Side-chain changes in a minibinder against a CENP-V/GFA domain-containing protein

The target is a CENP-V/GFA domain-containing protein from the unclassified SAR116 cluster.

Target sequence: MKHYTGGCHCGQVRYQTSAELRPIIICHCRDCMKIIGNSIAATSAPEAEVEITETSLKWYRSSEIAERGFCSHCGASLFYRPTGTGRLAITAGTLDDASGLSCVGQIYAVSHPGFSPLPEGLQHVDDLYHQNKQTSDDDSSRW

Starting binder sequence: MDKETKKAFFYAIRDQIDPRVKNAFKPESKKSGEELRKELKEANLKDEVIDLMVEYYEEEILGQ

Modelled complex:
Amino acid sequence: MKHYTGGCHCGQVRYQTSAELRPIIICHCRDCMKIIGNSIAATSAPEAEVEITETSLKWYRSSEIAERGFCSHCGASLFYRPTGTGRLAITAGTLDDASGLSCVGQIYAVSHPGFSPLPEGLQHVDDLYHQNKQTSDDDSSRW
Amino acid sequence: MDKETKKAFFYAIRDQIDPRVKNAFKPESKKSGEELRKELKEANLKDEVIDLMVEYYEEEILGQ
């Protein structure tokens, strides 16, 4: 049974969990690009199984469906908390040791702005919803 | 697609959809895969997304 630890750059937000972390999915959605300045590689676990110890964690309600947890001291983006799921997504780069996790896929690849190549050899699922004659806004490109 | 990849996509996608639809995936909802598929279509999800979500639900949540 693996135990995971992680945190922000300055150390003021730390987390730990013994929950199974799902394999990593990379999200290329517009929200990720605006929050991080790049795609986000993330895993997740049941939120009740993630112990957070912090002095600077803040939450930004980035959409009607989720909040994003970040360190207000150093700016690290650590968490994505979808409304009503009971799960917490964790930015994979904030794990102290992610070597036991594999990246297996990507979503919203069509939203990538093109400043870098997409990861090779990963399966992808692009837009989740039909585009029903609405404008091509990015409401459906959220985490 | 292998099981671990399906699991990863299932949870990543579920986190991206309307919370009202998310409740249909819980075992206590007692929905069949057919009932779930109908709800996802009514929520305007693409067929390929629906297929992935329903397949994982039937195999791993319902145990079929």

Every structure and every effect on binding described here is computed, not measured.

The first candidate changes the binder's lysine 46 to alanine and glutamate 48 to lysine, and predicted affinity is flat. Lys46 sits in a binder loop, lying along the target loop from Asp127 to His130. Alanine gives up most of that packing but keeps the main-chain hydrogen bond to target Leu128, which may be the part that matters. Position 48, in helix 4, has only a glancing contact with target Val125 to lose. The starting design remains the parent sequence, the one each candidate is built from and compared with.

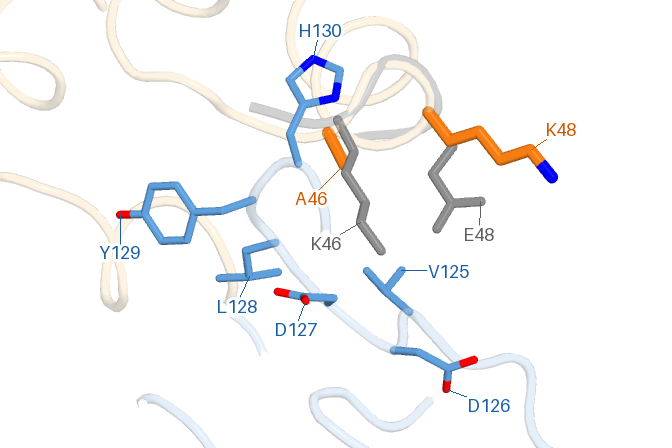
Lysine 46 to alanine and glutamate 48 to lysine beside target Val125 to His130, with old side chains gray, new ones orange and target residues blue. Dashes in these pictures mark polar contacts in a single prediction; the text follows the consensus of the predictions, so the two can differ.

The thing to know about alanine 8 to tryptophan with arginine 14 to valine is that the pair weakens the predicted interaction. The binder can no longer be placed reliably, so we have only the old contacts to reason from. Its Ala8, on helix 1, rests against target Pro23 and Ile25, where an indole probably cannot fit. Removing Arg14 from its contact with target Thr85 could also contribute. Neither change is kept.

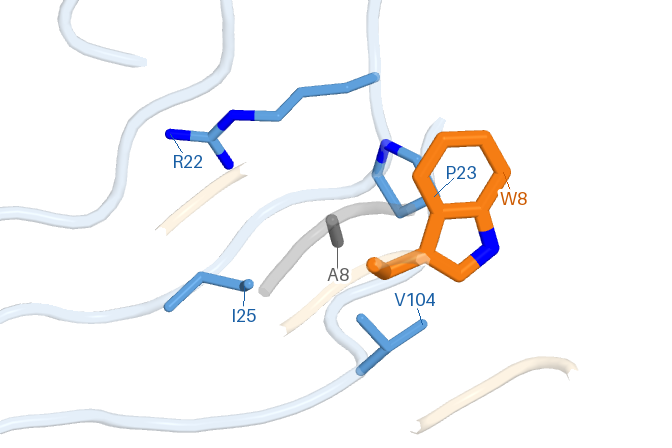
Alanine 8 to tryptophan, with target Arg22, Pro23, Ile25 and Val104.

Were the binder to change tyrosine 11 to leucine and isoleucine 13 to valine, we would expect about the same binding. Both lie on helix 1. Leucine keeps the tyrosine's contact with target Arg87 and also reaches target Arg22, while the shorter valine holds target Leu128 but lets go of Val125. The aromatic ring looks dispensable, though small gains and losses may be cancelling. The parent sequence stands.

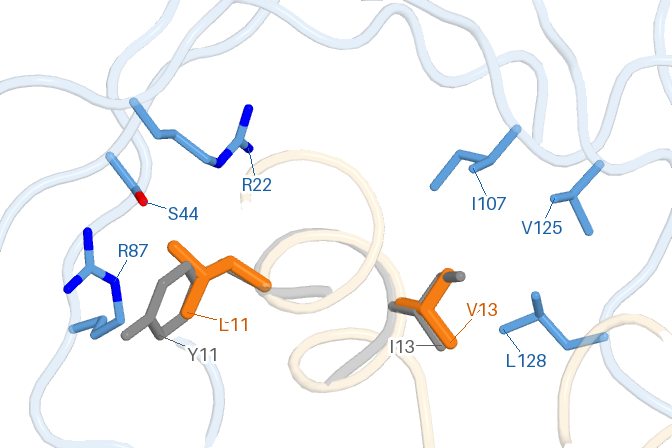
Tyrosine 11 to leucine and isoleucine 13 to valine, with target Arg22, Arg87, Val125 and Leu128.

With glutamate 4 to leucine, asparagine 44 to proline and lysine 46 to glutamate, computed affinity stays level. Leucine removes a negative charge near target Glu20 but hardly engages the surface. In the binder loop, proline gives up the asparagine's side-chain hydrogen bonds and leans on target Tyr129, Lys133 and Trp143. The main-chain bonds to target Leu128 and His130 survive, which may explain why even a charge reversal at 46 is tolerated. Nothing carries forward.

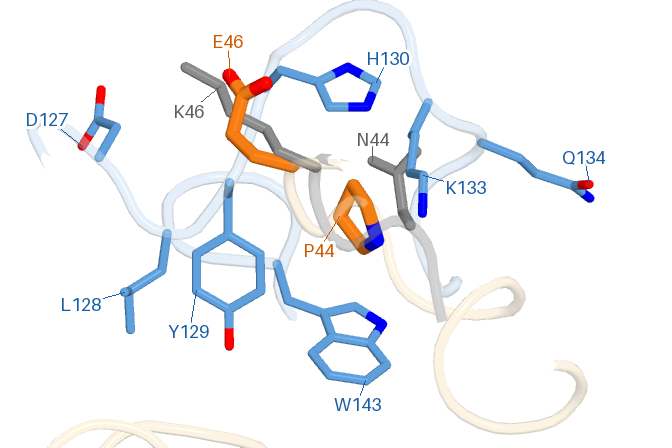
Asparagine 44 to proline and lysine 46 to glutamate, with target Asp127 to His130, Lys133 and Trp143.

The point about glutamate 4 to methionine with arginine 14 to lysine is that the modelled interaction is left much as it was. Methionine trades the like-charge approach to target Glu20 for contact with target Pro23. Lysine loosens the contact with target Thr85 and still puts a positive charge near target Arg87. Any benefit is apparently small or offset, and the parent sequence stays.

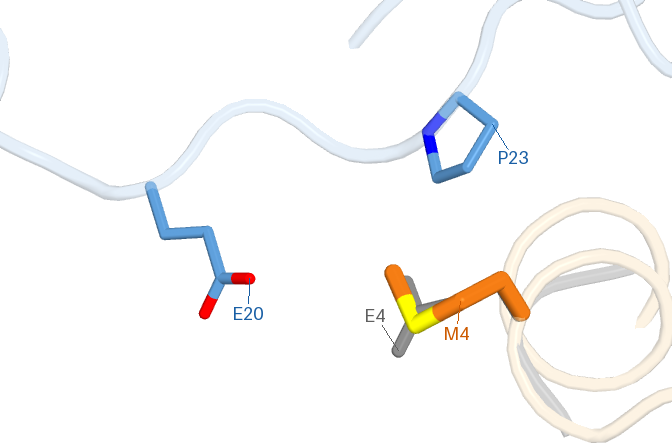
Glutamate 4 to methionine, with target Glu20 and Pro23.

Were the binder to take on alanine 8 to leucine and glutamate 48 to aspartate, the predicted result would be a large loss of binding. No trustworthy complex emerges, and the pair is dropped. Binder Glu48 only grazes target Val125, so suspicion falls on position 8. Both candidates that enlarge it lose a defined binding mode, suggesting that helix 1 needs a small residue to lie against target Pro23 and Ile25, although neither tests that change alone.

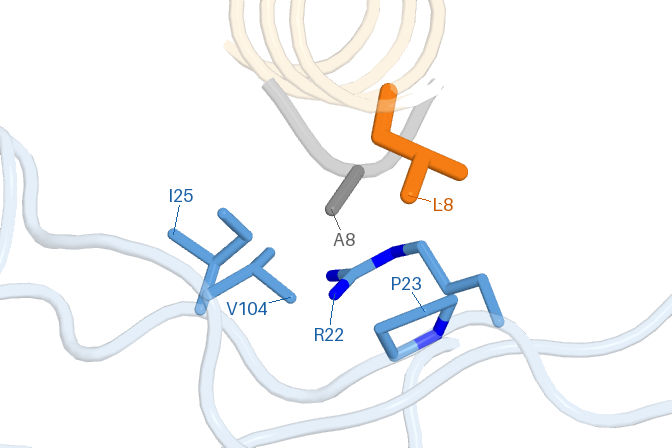
Alanine 8 to leucine, with target Arg22, Pro23, Ile25 and Val104.

For glutamine 16 to arginine with lysine 46 to leucine, predicted affinity goes up. Binder Gln16, at the end of helix 1, touches target Trp143, whereas arginine lies against target Cys27 and Tyr80. Its long chain and flat guanidinium suit an aromatic neighbour, perhaps enough to outweigh the like charge of target Arg68 nearby. Leucine reproduces the lysine's contacts, and binder Asp18 gains a backbone hydrogen bond to target Tyr129. The contacts point toward position 16 without isolating it, and both changes enter the parent sequence.

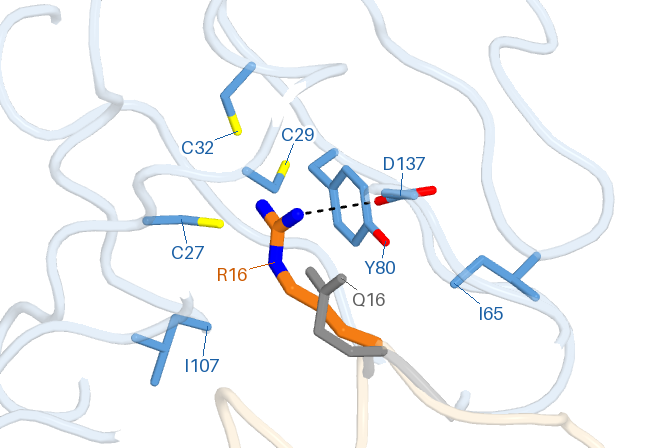
Glutamine 16 to arginine, with target Cys27, Cys29, Cys32, Ile65 and Tyr80.

What matters about arginine 14 to glutamate with isoleucine 17 to leucine is that together they strengthen the predicted interaction. Position 14 still touches target Thr85, and position 17, in the loop after helix 1, still touches target Tyr129. No salt bridge appears, but a positive charge is gone from beside target Arg87. Relief of that repulsion is a plausible reason, as is a better fit of leucine against the ring. Both are carried forward.

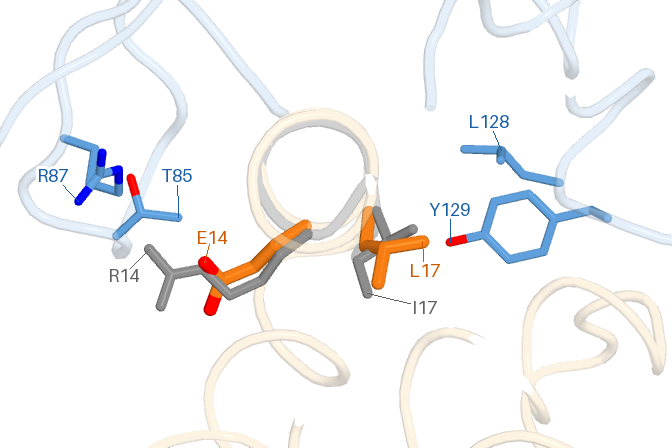
Isoleucine 17 to leucine and arginine 14 to glutamate, with target Thr85, Arg87, Leu128 and Tyr129.

If the binder changed lysine 7 to histidine, leucine 45 to lysine and leucine 52 to alanine, the expected result would be much weaker binding. There is no dependable model of this complex. In the parent sequence, Lys7 forms a salt bridge with target Glu20, Leu45 lies against target Tyr129, and Leu52 skims target Val125. A charge at 45 may spoil a hydrophobic contact, and trimming 52 may loosen the binder's own fold, but the effects cannot be separated. All are discarded.

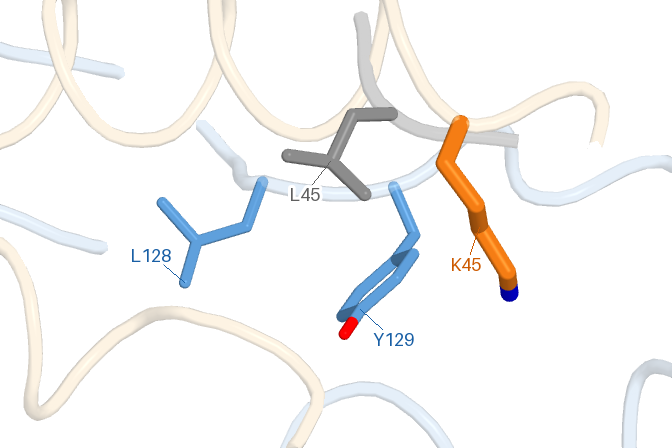
Leucine 45 to lysine, laid onto the earlier design's pose, with target Leu128 and Tyr129.

With phenylalanine 9 to isoleucine and alanine 43 to methionine, computed affinity drops steeply. The ring of binder Phe9 reaches from helix 1 into a patch formed by target Ile25, Gly105, Ile107, Gln123 and Val125. The shorter, branched isoleucine scarcely reaches it, and new salt bridges from binder Glu14 and Asp15 to target Arg87 do not rescue the design. Position 43 only brushes target Tyr129 in either form, so the missing ring is the likelier cause, though binder Leu17 also comes off that tyrosine. The parent sequence is unchanged.

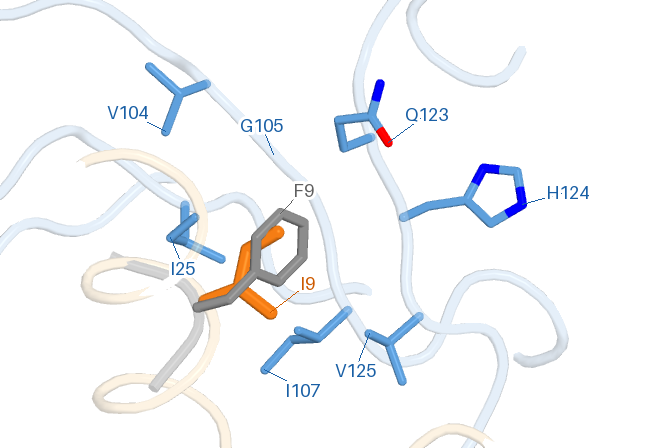
Phenylalanine 9 to isoleucine, with target Ile25, Gly105, Ile107, Gln123 and Val125.

The thing to know about proline 19 to leucine with lysine 31 to leucine is that the modelled interaction gets stronger. Position 19, in helix 2, touches target Thr83 before and after, and loop position 31 makes no lasting contact either way. The differences lie elsewhere: binder Glu14 and Asp15 give up contacts with target Thr85 and Tyr80 and form salt bridges with target Arg87, while binder Asp18 adds a hydrogen bond to target Tyr129. Replacing the rigid proline may let this stretch settle differently. Both leucines join the parent sequence.

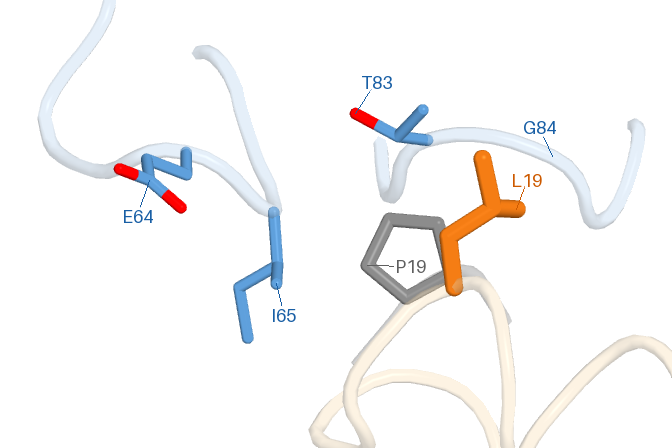
Proline 19 to leucine, with target Glu64, Ile65, Thr83 and Gly84.

Were the binder to adopt phenylalanine 25 to methionine and leucine 52 to isoleucine, predicted binding would hardly move. Position 25, in helix 2, has no persistent target contact, and 52, in helix 4, stays at the fringe of target Val125. The salt bridges to target Arg87 disappear, but the contacts with target Thr85 and Tyr80 return and binder Arg16 pairs with target Asp137. It looks like an even exchange, and neither change is retained.

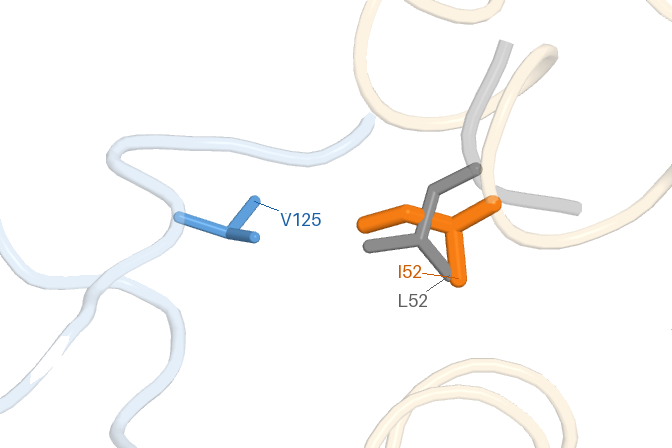
Leucine 52 to isoleucine, with target Val125.

For valine 21 to leucine, paired with leucine 52 to isoleucine, computed affinity is flat. The longer side chain at 21 still only skirts target Tyr129, and 52 remains peripheral. Binder Glu14 returns to target Thr85, while the bridges to target Arg87 and a backbone bond to Tyr129 are lost. That this costs so little warns against crediting those bridges alone for the earlier gain. We keep the parent sequence.

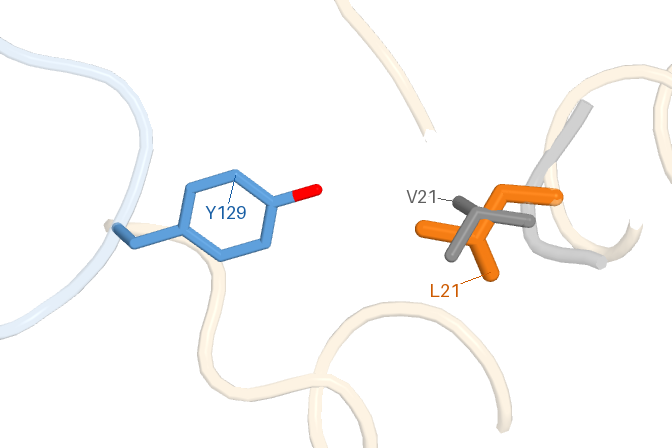
Valine 21 to leucine, with target Tyr129.

The point about tyrosine 11 to glutamate, lysine 22 to valine and leucine 46 to glutamine is that they strengthen the predicted interaction. Binder Glu11 lies against target Arg87 as the tyrosine did, now with a complementary charge. Val22 keeps the contact with target Thr85 but loses the lysine's hydrogen bond to the backbone of target Thr83. Gln46 preserves the leucine's packing and main-chain bond, and its amide adds hydrogen bonds to target His130 and the backbone of target Tyr129. Binder Asp15 also gains bonds to target Tyr80 and Thr85. Better polar complementarity is a reasonable reading, with the credit undivided, and all three changes carry forward.

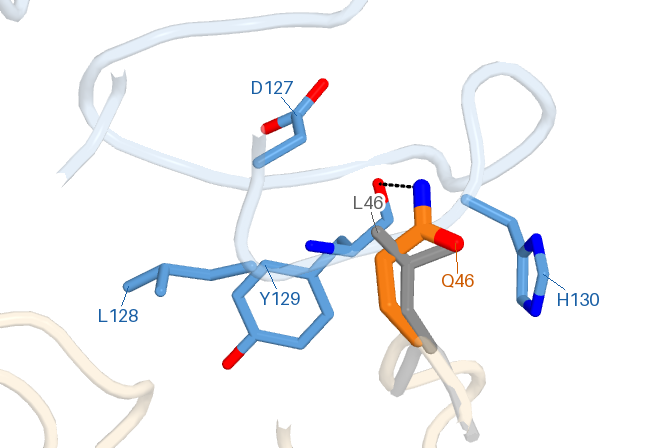
Leucine 46 to glutamine, with target Asp127, Leu128, Tyr129 and His130.

Should the binder change aspartate 18 to glutamate and aspartate 47 to serine, we would expect essentially no change in binding. The longer glutamate loses the hydrogen bonds that Asp18 makes from its loop to target Tyr129, and serine gives up a faint contact with target His130. The contacts do not explain why losing those bonds is tolerated. The parent sequence keeps both aspartates.

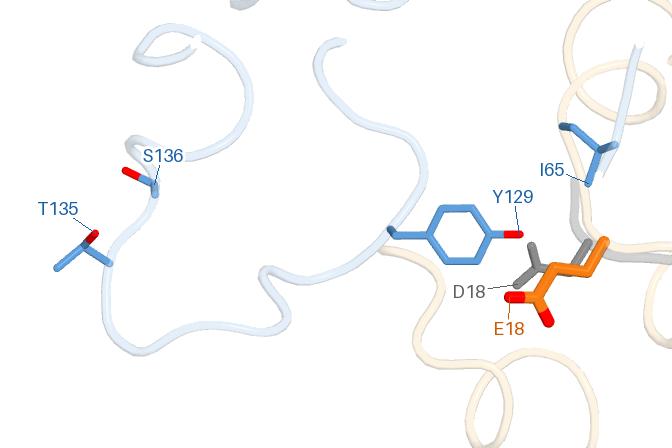
Aspartate 18 to glutamate, with target Ile65, Tyr129, Thr135 and Ser136.

With glutamate 4 to arginine, glutamate 14 to glutamine and leucine 19 to arginine, predicted affinity falls a long way. Binder Arg4 looks favorable, bridging to target Glu20 and touching target Pro23. But glutamine reduces the salt bridge with target Arg87 to a hydrogen bond, and the arginine at 19 comes close to target Arg61. Binder Asp15 and Val22 also lose hold of target Thr85. The shift toward positive charge probably suits this arginine-bearing surface poorly, and the candidate is set aside.

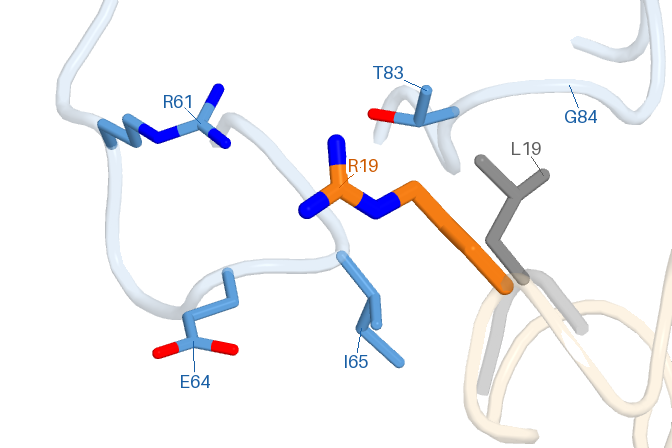
Leucine 19 to arginine, with target Arg61, Glu64, Ile65, Thr83 and Gly84.

Were the binder to take on leucine 19 to asparagine and glutamine 46 to threonine, modelled binding would be about the same. Asparagine replaces packing against target Thr83 with a hydrogen bond to it. Threonine loses the glutamine's side-chain bonds but finds the backbone of target Asp127, and the main-chain bond to target Leu128 persists. Each site seems to swap one workable contact for another, and the parent sequence stands.

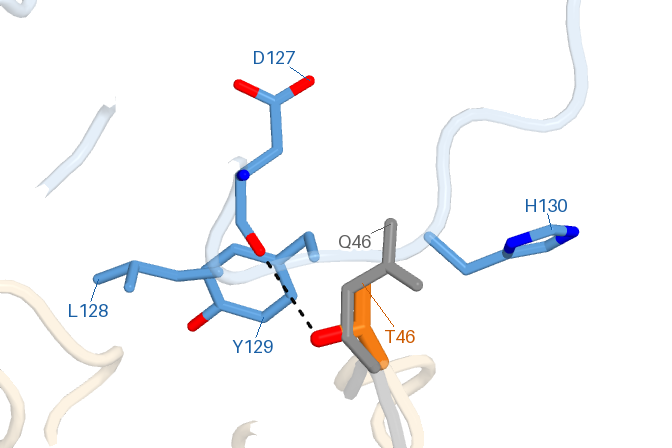
Glutamine 46 to threonine, with target Asp127, Leu128, Tyr129 and His130.

The best design overall is therefore the fourteenth candidate, which differs from the start in carrying Glu11, Glu14, Arg16, Leu17, Leu19, Val22, Leu31 and Gln46. Its interface is modelled with confidence, and it is predicted to bind far better than the starting design.

Final binder sequence: MDKETKKAFFEAIEDRLDLRVVNAFKPESKLSGEELRKELKEANLQDEVIDLMVEYYEEEILGQ

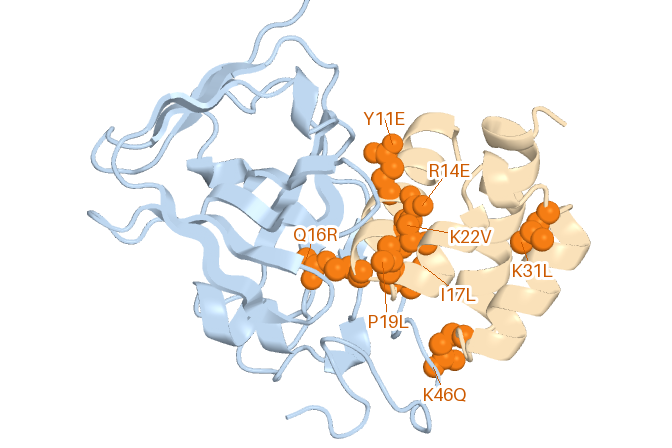
The whole final complex, with the target pale blue, the binder pale orange and the side chains that differ from the start as orange spheres.

For this target, the predictions favor a binder whose first helix lies close against the hydrophobic surface around target Ile25. That means a small side chain at binder position 8 and a phenylalanine at 9, with aliphatic residues at 13, 17 and 45 to meet target Leu128 and Tyr129. They favor acidic residues at binder positions 11, 14 and 15 around target Arg87, and arginine at 16 against target Cys27 and Tyr80. At binder position 19, leucine and asparagine both serve against target Thr83.

The binder loop from 44 to 46 appears to supply another anchor by pairing its main chain with target Leu128 and His130. It tolerates varied side chains at 46, though the most favored designs have a neutral hydrogen-bonding one, glutamine or threonine. Since every candidate combines changes, these assignments remain inferences. With that reservation, the predictions argue against bulk at binder position 8, loss of the ring at 9, positive charge at 14 or 19, and giving up the hydrophobic side chains at 45 and 52 together.